The target, a putative integron gene cassette protein from bacteria, sets its binder a mixed chemical problem. The site is rich in tyrosine, with a tryptophan, a methionine and an isoleucine nearby, yet acidic and basic side chains lie among these nonpolar and aromatic surfaces. A binder must cover the greasy patches, satisfy the polar groups, and avoid setting a charge where nothing balances it.

Target sequence: MQNNDGIGLMNDTKWDELRIAMYEYPQTLMWRTKDIENGYISEWDAEWYYHFRPSLNSYKTIEWVEILIDDEQTKQEIIKILKKIHVPGEVEETIIRVYGYAKDKYVDYI

The binder is an antibody Fv, a paired VH and VL, numbered sequentially along each chain.

Starting binder, VH and VL: VH: QVQLVQSGAEVKKPGSSVKVSCKASGGTSSKSVISWVRQAPGQGLEWMGSIDPFSQSTNYAQKFQGRVTITADESTSTAYMELSSLRSEDTAVYYCARRQKKKGEHWGQGTLVTVSS VL: DIQMTQSPSSVSASVGDRVTITCRASQGVLIFLNWYQQKPGKAPKLLIYAIDKLQSGVPSRFSGSGSGTDFTLTISSLQPEDFATYYCQQNYDEPTFGQGTKVEIK

Here is the predicted structure of the unmutated complex.
Amino acid sequence: MQNNDGIGLMNDTKWDELRIAMYEYPQTLMWRTKDIENGYISEWDAEWYYHFRPSLNSYKTIEWVEILIDDEQTKQEIIKILKKIHVPGEVEETIIRVYGYAKDKYVDYI
Amino acid sequence: QVQLVQSGAEVKKPGSSVKVSCKASGGTSSKSVISWVRQAPGQGLEWMGSIDPFSQSTNYAQKFQGRVTITADESTSTAYMELSSLRSEDTAVYYCARRQKKKGEHWGQGTLVTVSS
Amino acid sequence: DIQMTQSPSSVSASVGDRVTITCRASQGVLIFLNWYQQKPGKAPKLLIYAIDKLQSGVPSRFSGSGSGTDFTLTISSLQPEDFATYYCQQNYDEPTFGQGTKVEIK
Repeated sequence: MQNNDGIGLMNDTKWDELRIAMYEYPQTLMWRTKDIENGYISEWDAEWYYHFRPSLNSYKTIEWVEILIDDEQTKQEIIKILKKIHVPGEVEETIIRVYGYAKDKYVDYI
Repeated sequence: QVQLVQSGAEVKKPGSSVKVSCKASGGTSSKSVISWVRQAPGQGLEWMGSIDPFSQSTNYAQKFQGRVTITADESTSTAYMELSSLRSEDTAVYYCARRQKKKGEHWGQGTLVTVSS
Repeated sequence: DIQMTQSPSSVSASVGDRVTITCRASQGVLIFLNWYQQKPGKAPKLLIYAIDKLQSGVPSRFSGSGSGTDFTLTISSLQPEDFATYYCQQNYDEPTFGQGTKVEIK
């Protein structure tokens, strides 16, 4: 990892695809983001269509997004969607985390 | 079916603040995003900001950042928009709107705020 | 900000006419494009969301199309209740509305 700066793993197209896929998913999925520049973690939010959008300089401030998933069938369906988009991330028991940057660790594709 | 009822018209002096309320009637879910949009006389629509009542996350238009505060009270199914440091160009009808994912979007009746010196 | 430019600013039309309103975004907005109808003294009413999805209760004579930066609202056969002002709105980034298109009686 060069200079301890994070390595960019996502582009705006993949973030847009994630946003659309989550919006179109029949069940409401909560999300939150971590900011790469200041480390701020947002509150959980249910609104993909109106709130999960680029800021002035695109999605470049997103270190990661976490998606809250409370049942196994939903988790498997989301994993299939994320595999089609081809996003780097981790699957945990109650969340899936999609990384915009790798900081101090290797991040594999879902 | 769902009705959003807003507080009544207000007349304000420049430099003051106004707080407009928006109450959902009929016992609808308070989990949907509430947005605030204004319309100056004879002009188009301008988005001001929104709140997710579940998370209490807010999002404000850059133009209003620092002057607008949007809150929601789940226990009363009421959202509020407060605009401070009022100017004459803030004279407008202020609307709240609520959208449920892939369902309906409902608008309040509007609240006229007149700012006169 | 993404600027939304509607054309025309007004349309003079008769009942039964086909009316087409265009909306151009200053940059791509993907699927995040809505159309609203507003009658004098009333709140806006959502007609179409996500470019072409008709809101429940909206008559099928309304349709939306487009992609990228160019979008169209079409009223296939204008009815007396359709005389109103129409707005496009993008929600890709910070929401912004077009200036509006007034559809009025010829």

Every structure and every binding outcome described here is the output of a structure prediction model; nothing has been measured.

Binder residues are labelled VH or VL, and the others belong to the target. At the start, VH K101 reaches Y23 and Y25, VH R99 meets Y50, and the VL loops cover D16, R19, I20, Y49 and R53. Each mutant is compared with the incumbent, the best design so far, and replaces it only if it is predicted to bind better.

**Mutant 1: VH K101Y, VL N91K**

The pair VH K101Y and VL N91K is predicted to be strongly destabilizing for binding, so the starting design remains the incumbent. In that design the VH K101 side chain hydrogen-bonds to the backbone of Y23 and Y25 and packs against Y23. VL N91 packs on Y49 and Y50, its side chain bonds to the backbone of Y49, and its own backbone bonds to R19. Neither new residue is placed with confidence, so its contacts cannot be read. One inference is that lysine brings an unbalanced charge to the tyrosines around VL 91.

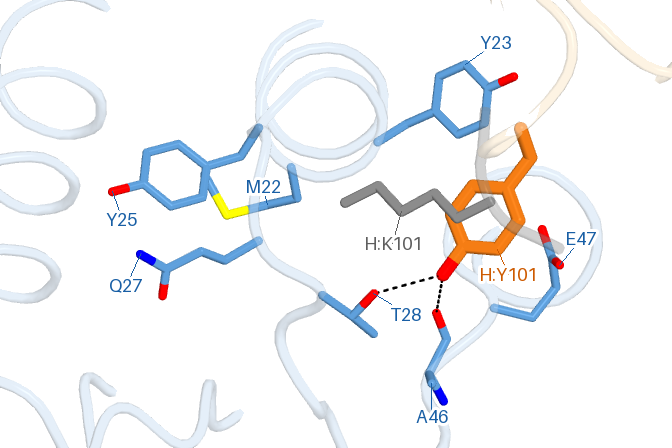
VH K101Y near Y23, Y25 and Q27, with the old side chain in gray, the new one in orange and the target's residues in blue. The close-ups each come from a single predicted structure, whose polar contacts are dashed; the text follows the consensus of the predictions, so the two can differ.

**Mutant 2: VH F54G, VL F32L, VL P95R**

For this binder, VH F54G with VL F32L and P95R is predicted to hinder binding, and the incumbent stays. VH position 54 has no steady contact before or after. VL F32 packs on R19, I20 and Y49; leucine keeps R19 and Y49 but loses I20. VL P95 packs on R53, whereas arginine turns up against Y50 instead, perhaps because two positive charges repel. The pose also shifts: VL Y92 loses its hydrogen bond to D16, while VH R99 gains one to Y23 and VH E105 one to Y50.

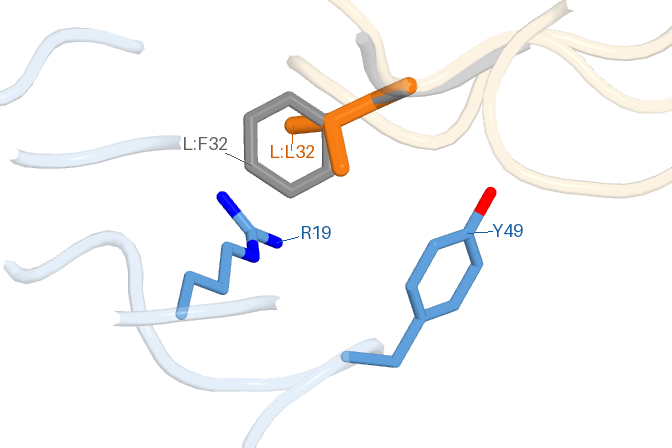
VL F32L beside R19 and Y49, with the old binder laid onto the new pose.

**Mutant 3: VH R99F, VH K103D, VL L30I**

The complex bearing VH R99F, VH K103D and VL L30I is likely much looser than with the incumbent, which is kept. VH R99 both packs on Y50 and hydrogen-bonds to it; phenylalanine keeps only the packing. VH position 103 makes no steady contact with either residue. VL L30 packs on D16 and I20, but isoleucine merely grazes D16. That lost packing is a plausible cost, though the three substitutions cannot be separated.

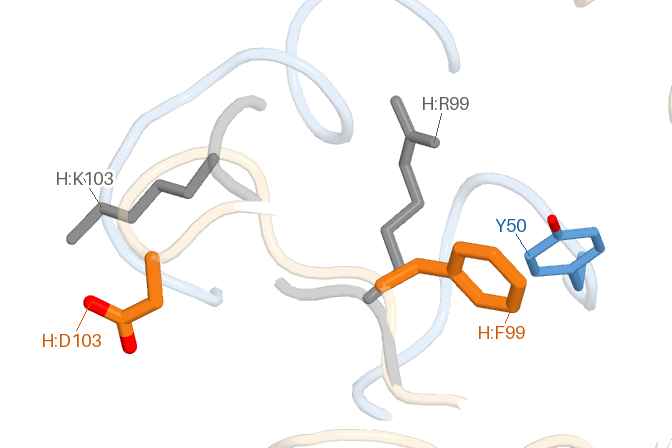
VH R99F and VH K103D near Y50, with the old binder laid onto the new pose.

**Mutant 4: VH S50A, VL N91D, VL P95A**

The combination of VH S50A, VL N91D and VL P95A is predicted to be strongly destabilizing for binding, and the incumbent is unchanged. Before the change, VH S50 lies at the edge of H51, VL N91 bridges R19, Y49 and Y50, and VL P95 packs on R53. None of the three replacements is confidently positioned. Aspartate, like the earlier lysine, puts a charge beside the tyrosines at VL 91, which may be part of the problem.

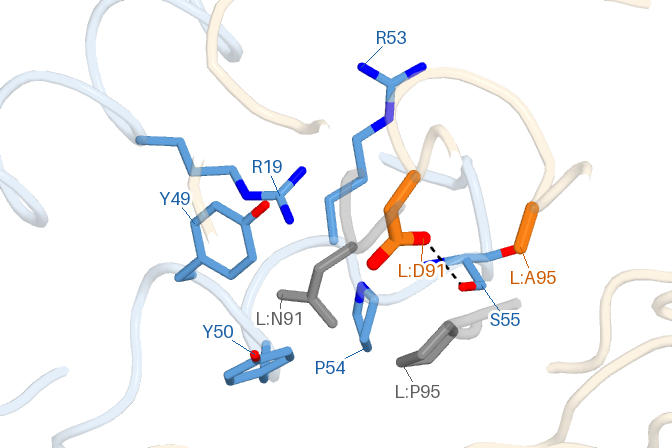
VL N91D and VL P95A near R19, Y49, Y50 and R53.

**Mutant 5: VH S57T, VH N59I, VL N91M**

For this binder, VH S57T, VH N59I and VL N91M together are predicted to hinder binding, so the incumbent holds. VH T57 now skims E43 and D45, where serine had no steady contact. VH I59 packs on H51, where asparagine only brushed R53. VL M91 retains the backbone bond to R19 and the packing on Y49 and Y50, but loses the side-chain bond to the backbone of Y49. Elsewhere VH K31, R99 and K102 gain contacts with T28, Y23 and P26. The contacts do not explain the decline.

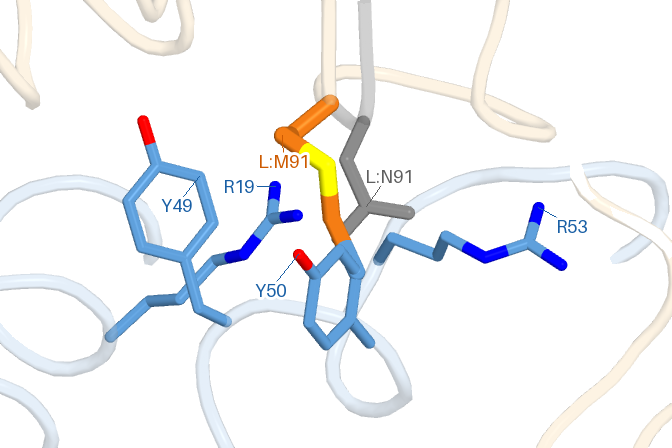
VL N91M among R19, Y49, Y50 and R53.

**Mutant 6: VH D52F, VH N59K, VL N91I**

The complex bearing VH D52F, VH N59K and VL N91I is likely tighter than with the incumbent, and this mutant takes its place. VH D52 sits near D45, acid against acid. Phenylalanine instead packs on M30, W44, D45 and A46, and it is reasonable to infer that removing the like charge and covering nonpolar surface both help. VH K59 packs on H51. VL I91 gives up asparagine's hydrogen bonds but packs on Y23, Y49 and Y50. The pose shifts: VH R99 leaves Y50, while VH S35 bonds to Y50, VH W47 packs on it, and VH S57 bonds to D45. No single substitution can claim the gain.

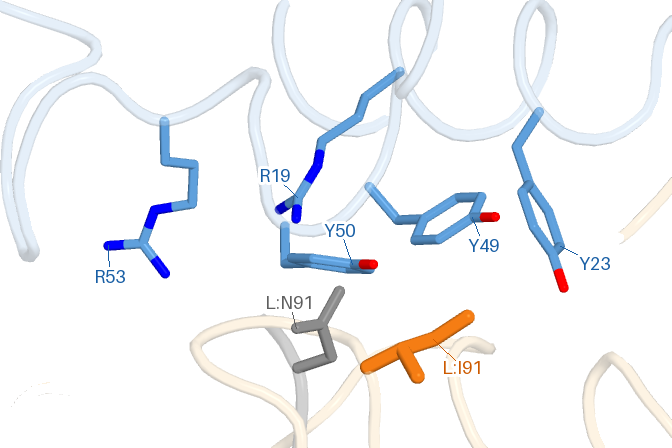
VL N91I beside R19, Y23, Y49 and Y50.

**Mutant 7: VH V33R, VH F52W, VL F32W**

The set VH V33R, VH F52W and VL F32W is predicted to be strongly destabilizing for binding, and the incumbent stands. There, VH V33 packs on E47, VH F52 covers M30, W44, D45 and A46, and VL F32 covers R19, I20, Y23 and Y49. The new side chains have no confident placement. All three are larger than those they replace, so crowding is a fair inference.

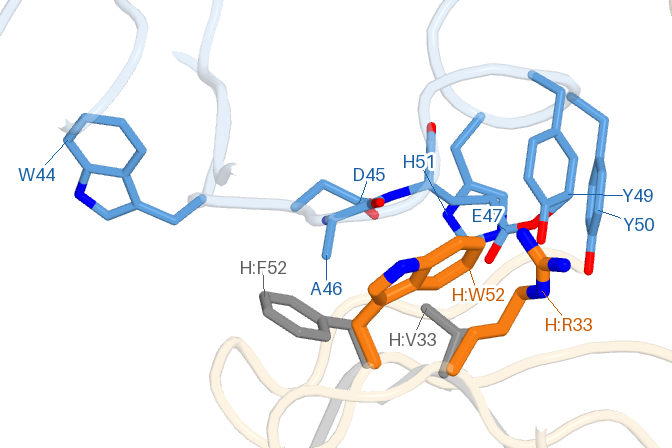
VH F52W and VH V33R near W44, D45, A46 and E47, with the mutant laid onto the earlier design's pose.

**Mutant 8: VH F52M, VH S57N, VL D93M**

For this binder, VH F52M, VH S57N and VL D93M are predicted to be binding-neutral as a set, and the incumbent is retained. VH M52 still packs on D45 and A46 but gives up M30 and W44. VH N57 preserves serine's hydrogen bond to D45. VL D93 only skims Y50, whereas methionine packs on the target's N57. VH K31 also gains a bond to the backbone of T28, and VL Y92 one to D16. These gains may offset the packing lost at VH 52.

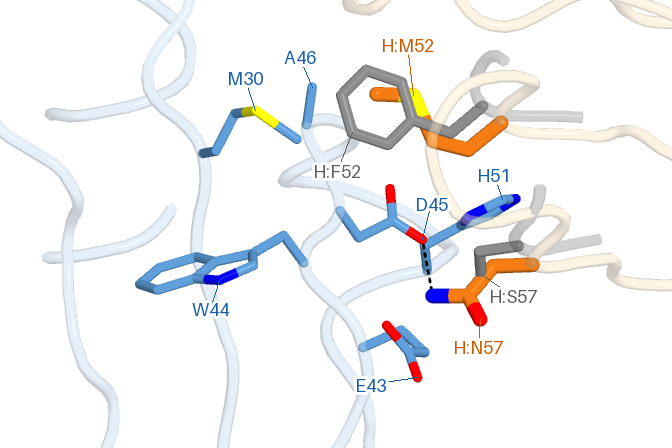
VH F52M and VH S57N near M30, W44, D45 and A46.

**Mutant 9: VH K59N, VH Q100D**

The complex bearing VH K59N and VH Q100D is likely no different from the one with the incumbent, which is kept. VH K59 packs on H51; asparagine does the same and adds a hydrogen bond. VH position 100 has no steady contact in either form. VH K101 gains packing on Q27, while VH S35 loses its bond to Y50. The polar side chain of asparagine seems an adequate partner for H51.

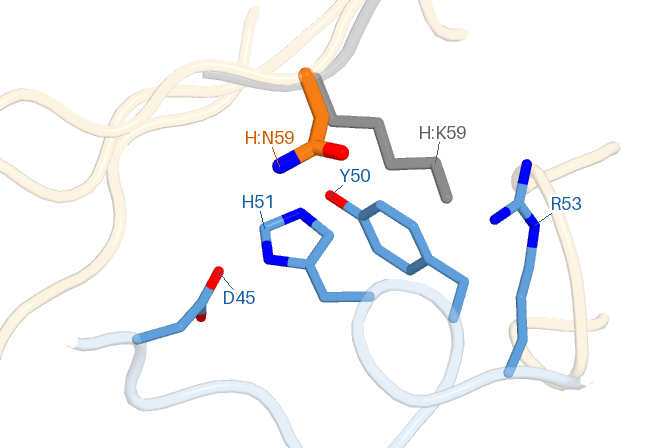
VH K59N near D45, Y50, H51 and R53.

**Mutant 10: VL F32Y, VL Y49N, VL D93L**

The trio VL F32Y, Y49N and D93L is predicted to be destabilizing for binding, so the incumbent remains. VL Y32 keeps I20, Y23 and the target's Y49 but loses R19. VL N49 hydrogen-bonds to Y23, which the binder's own tyrosine only grazed. VL L93 makes glancing contact with Y50, R53 and N57, where aspartate touched Y50 alone. VH R99 gains a bond to Y23. On paper more is gained than lost, so the contacts leave the result unexplained.

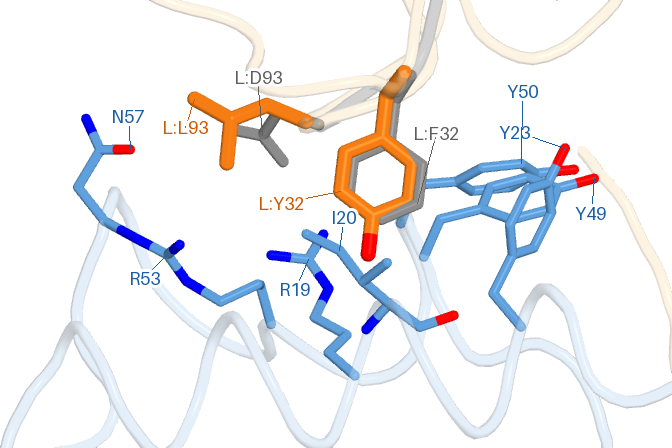
VL F32Y and VL D93L near R19, I20, Y23 and Y49.

**Mutant 11: VH K31R, VL F32M**

For this binder, VH K31R with VL F32M is predicted to help binding, and the mutant becomes the incumbent. VH K31 forms a salt bridge with D70; arginine packs on T28 instead. VL M32 keeps R19, I20 and Y49 but releases Y23. VH R99 gains a hydrogen bond to Y23, whereas VH K101 loses one to the backbone of M22, and VL I31 no longer packs on Y23 or E24. The contact changes do not account for the improvement, and the two substitutions are not tested apart.

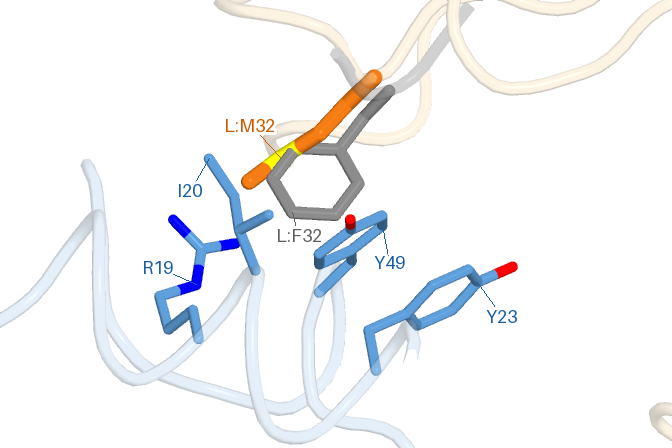
VL F32M beside R19, I20, Y23 and Y49.

**Mutant 12: VH V33T, VH S50P, VH K101R**

The complex bearing VH V33T, S50P and K101R is likely much looser than with the incumbent, which stays in place. VH T33 loses valine's packing on E47. VH S50 hydrogen-bonds to H51; proline, whose side chain cannot form such a bond, only brushes H51 and Y50, a likely cost. VH R101 still bonds to the backbone of Y23 and packs there, but loses the backbone of Y25 and the packing on P26. VH S55 and S57 also lose contacts with W44 and D45.

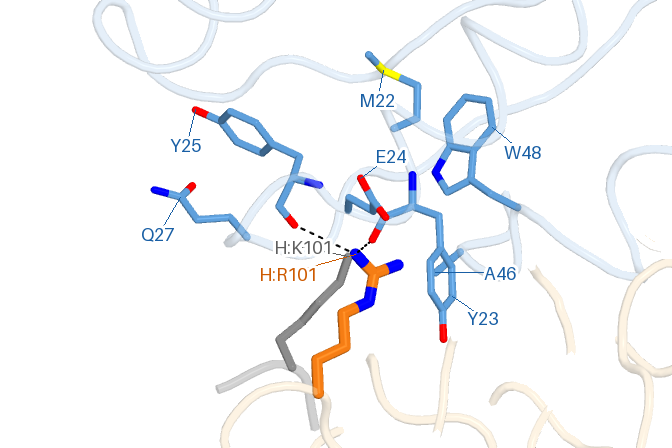
VH K101R near M22, Y23, Y25 and Q27.

**Mutant 13: VH S50P, VL L30Y, VL I31Y**

The group VH S50P, VL L30Y and VL I31Y is predicted to be strongly destabilizing for binding, and the incumbent is not replaced. It has VH S50 bonded to H51, VL L30 packed on D16 and VL I31 packed on I20. No replacement is placed with confidence. Two tyrosines are bulkier and more polar than the leucine and isoleucine they displace, which may not suit this part of the site, but VH S50P is present too.

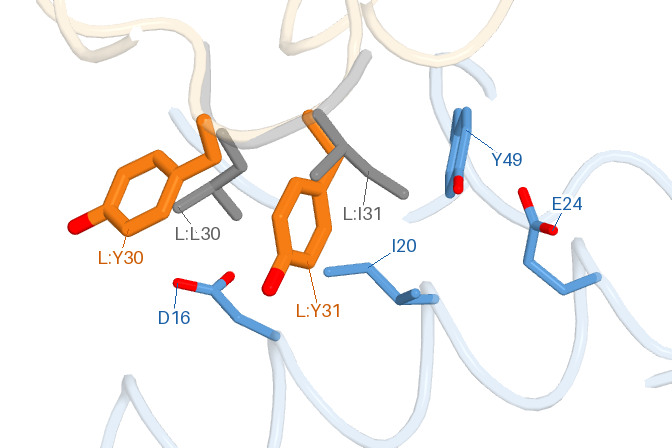
VL I31Y and VL L30Y near D16, I20 and E24, with the mutant laid onto the earlier design's pose.

**Mutant 14: VH S50Q, VH F52W, VH K59I**

For this binder, VH S50Q, F52W and K59I together are predicted to hinder binding severely, and the incumbent persists. Locally the contacts look sound: VH Q50 keeps the bond to H51 and packs on Y50, VH W52 covers the same four residues as phenylalanine, and VH I59 packs on H51 and L56. Yet VH S35 loses its bond to Y50, and VH S55 loses both its bond to the backbone of W44 and its packing there. The larger residues at VH 50 and 52 may crowd their neighbours.

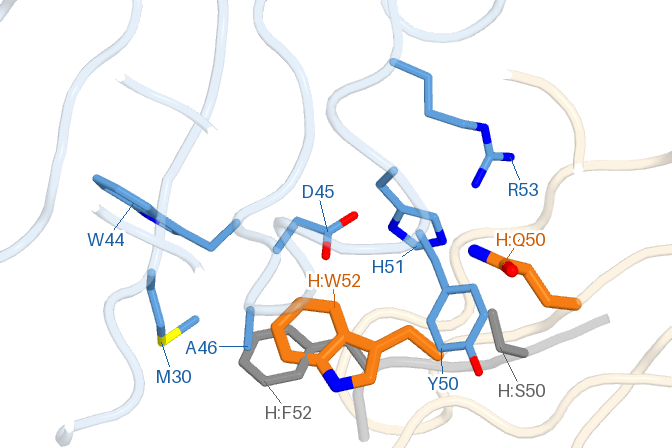
VH F52W and VH S50Q near M30, W44, Y50 and H51.

**Mutant 15: VH V33I, VH R99L, VL Q55E**

The complex bearing VH V33I, VH R99L and VL Q55E is likely tighter than with the incumbent, so this mutant takes over. VH I33 packs on E47 as valine did. VH R99 hydrogen-bonds to Y23 and packs on it, but leucine only grazes it. VL position 55 has no steady contact either way. VH S57 adds packing on D45 to its existing bond. The contacts offer no clear reason for the gain.

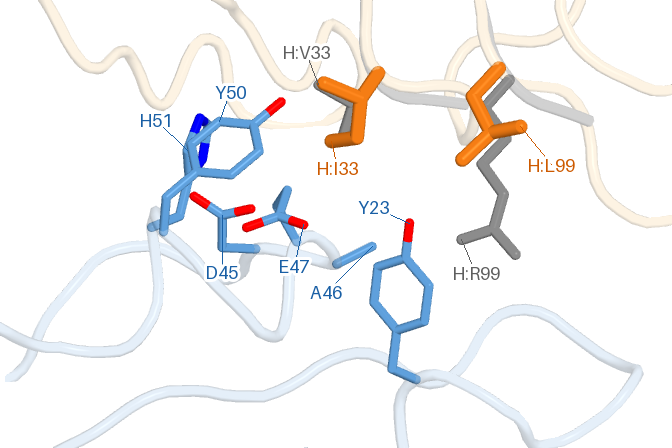
VH V33I and VH R99L near Y23, E47, Y50 and H51.

**Mutant 16: VH S50E, VH F52N**

The pair VH S50E and F52N is predicted to be destabilizing for binding, and the incumbent stays. VH E50 exchanges the hydrogen bond to H51 for a salt bridge with R53. VH N52 has no steady contact, where phenylalanine packed on M30, W44, D45 and A46. The binder adopts a different pose. A small polar side chain probably cannot replace the aromatic one on this surface, and the new salt bridge does not make up the difference.

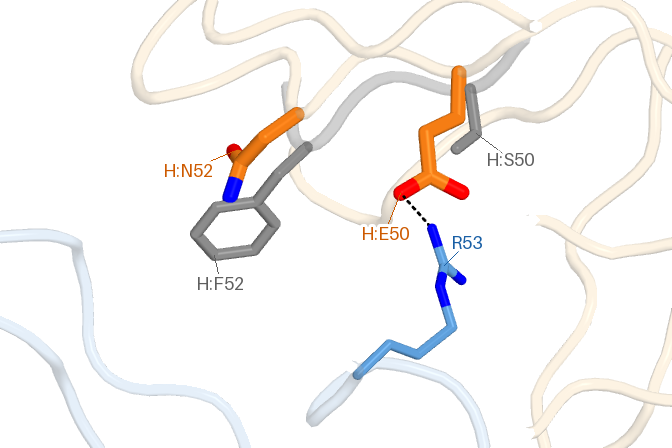
VH F52N and VH S50E near R53, with the old binder laid onto the new pose.

**Mutant 17: VH S55R, VL M32Y, VL P95F**

For this binder, VH S55R, VL M32Y and VL P95F are predicted to hinder binding as a set, and the incumbent is kept. VH S55 packs on W44 and bonds to its backbone; arginine leaves it for W31, T33, S42 and N57. VL Y32 keeps methionine's packing and adds a hydrogen bond to R19. VL F95 moves from Y50 to R53 and L56. The pose is different overall, and the much larger arginine may be unable to stay where serine fits.

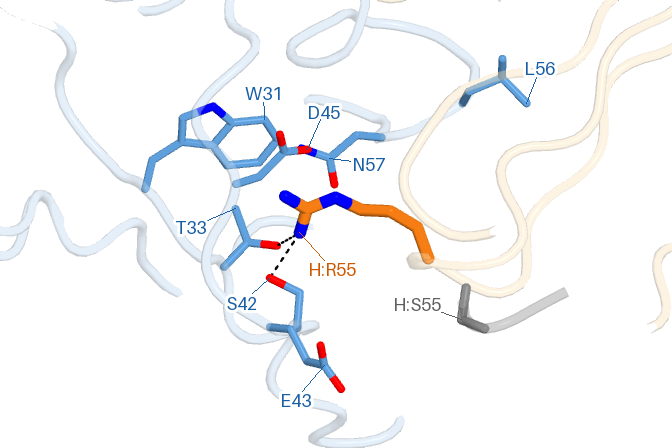
VH S55R near W31, T33, S42 and N57, with the old binder laid onto the new pose.

**The best design**

The overall best is mutant 15, predicted to bind far better than the starting design.

Final binder, VH and VL: VH: QVQLVQSGAEVKKPGSSVKVSCKASGGTSSRSIISWVRQAPGQGLEWMGSIFPFSQSTKYAQKFQGRVTITADESTSTAYMELSSLRSEDTAVYYCARLQKKKGEHWGQGTLVTVSS VL: DIQMTQSPSSVSASVGDRVTITCRASQGVLIMLNWYQQKPGKAPKLLIYAIDKLESGVPSRFSGSGSGTDFTLTISSLQPEDFATYYCQQIYDEPTFGQGTKVEIK

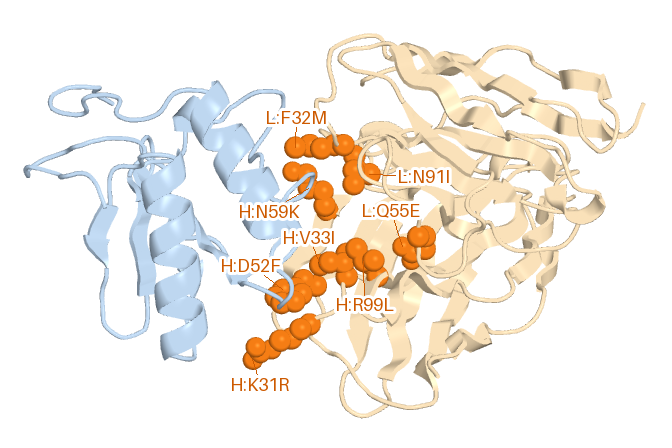
The whole final complex, with the target pale blue, the binder pale orange, and the side chains that differ from the start shown as orange spheres.

**What this target wants from a binder**

The predictions favor a nonpolar side chain at VH 52, over M30, W44, D45 and A46. Phenylalanine serves best here and methionine about as well, in company with other changes. Aspartate faces a like charge, asparagine loses the surface, and tryptophan appears only in poor mutants.

Around that residue, small polar side chains do the work. VH S50 bonds to H51, VH S55 to the backbone of W44, and VH S57 to D45. Every replacement tried at VH 50 falls in a worse mutant, even glutamine, which keeps the bond. Asparagine is tolerated at VH 57, and VH 59 accepts lysine or asparagine against H51.

VH K101 is best left alone: its side chain holds the backbone of Y23 and Y25, and both tyrosine and arginine accompany large losses. At VH 33, a modest nonpolar residue, valine or isoleucine, suits the packing on E47.

On the VL side, position 91 favors neutral, nonpolar isoleucine against Y49 and Y50. Lysine and aspartate there accompany severe losses, though methionine also appears in a worse mutant, so being nonpolar is not enough. Methionine at VL 32 is the best choice seen, and L30 and I31 are worth keeping beside D16 and I20. VL P95 is also best kept, since arginine, alanine and phenylalanine all come with losses.

The broad advice is to avoid unbalanced charge near the tyrosines and added bulk at VH 50, 52 and 55. Most substitutions were tested in groups, so these lessons are tendencies. The gain that came with VH R99L, despite its weaker contact with Y23, is a reminder that counting contacts does not by itself predict the outcome.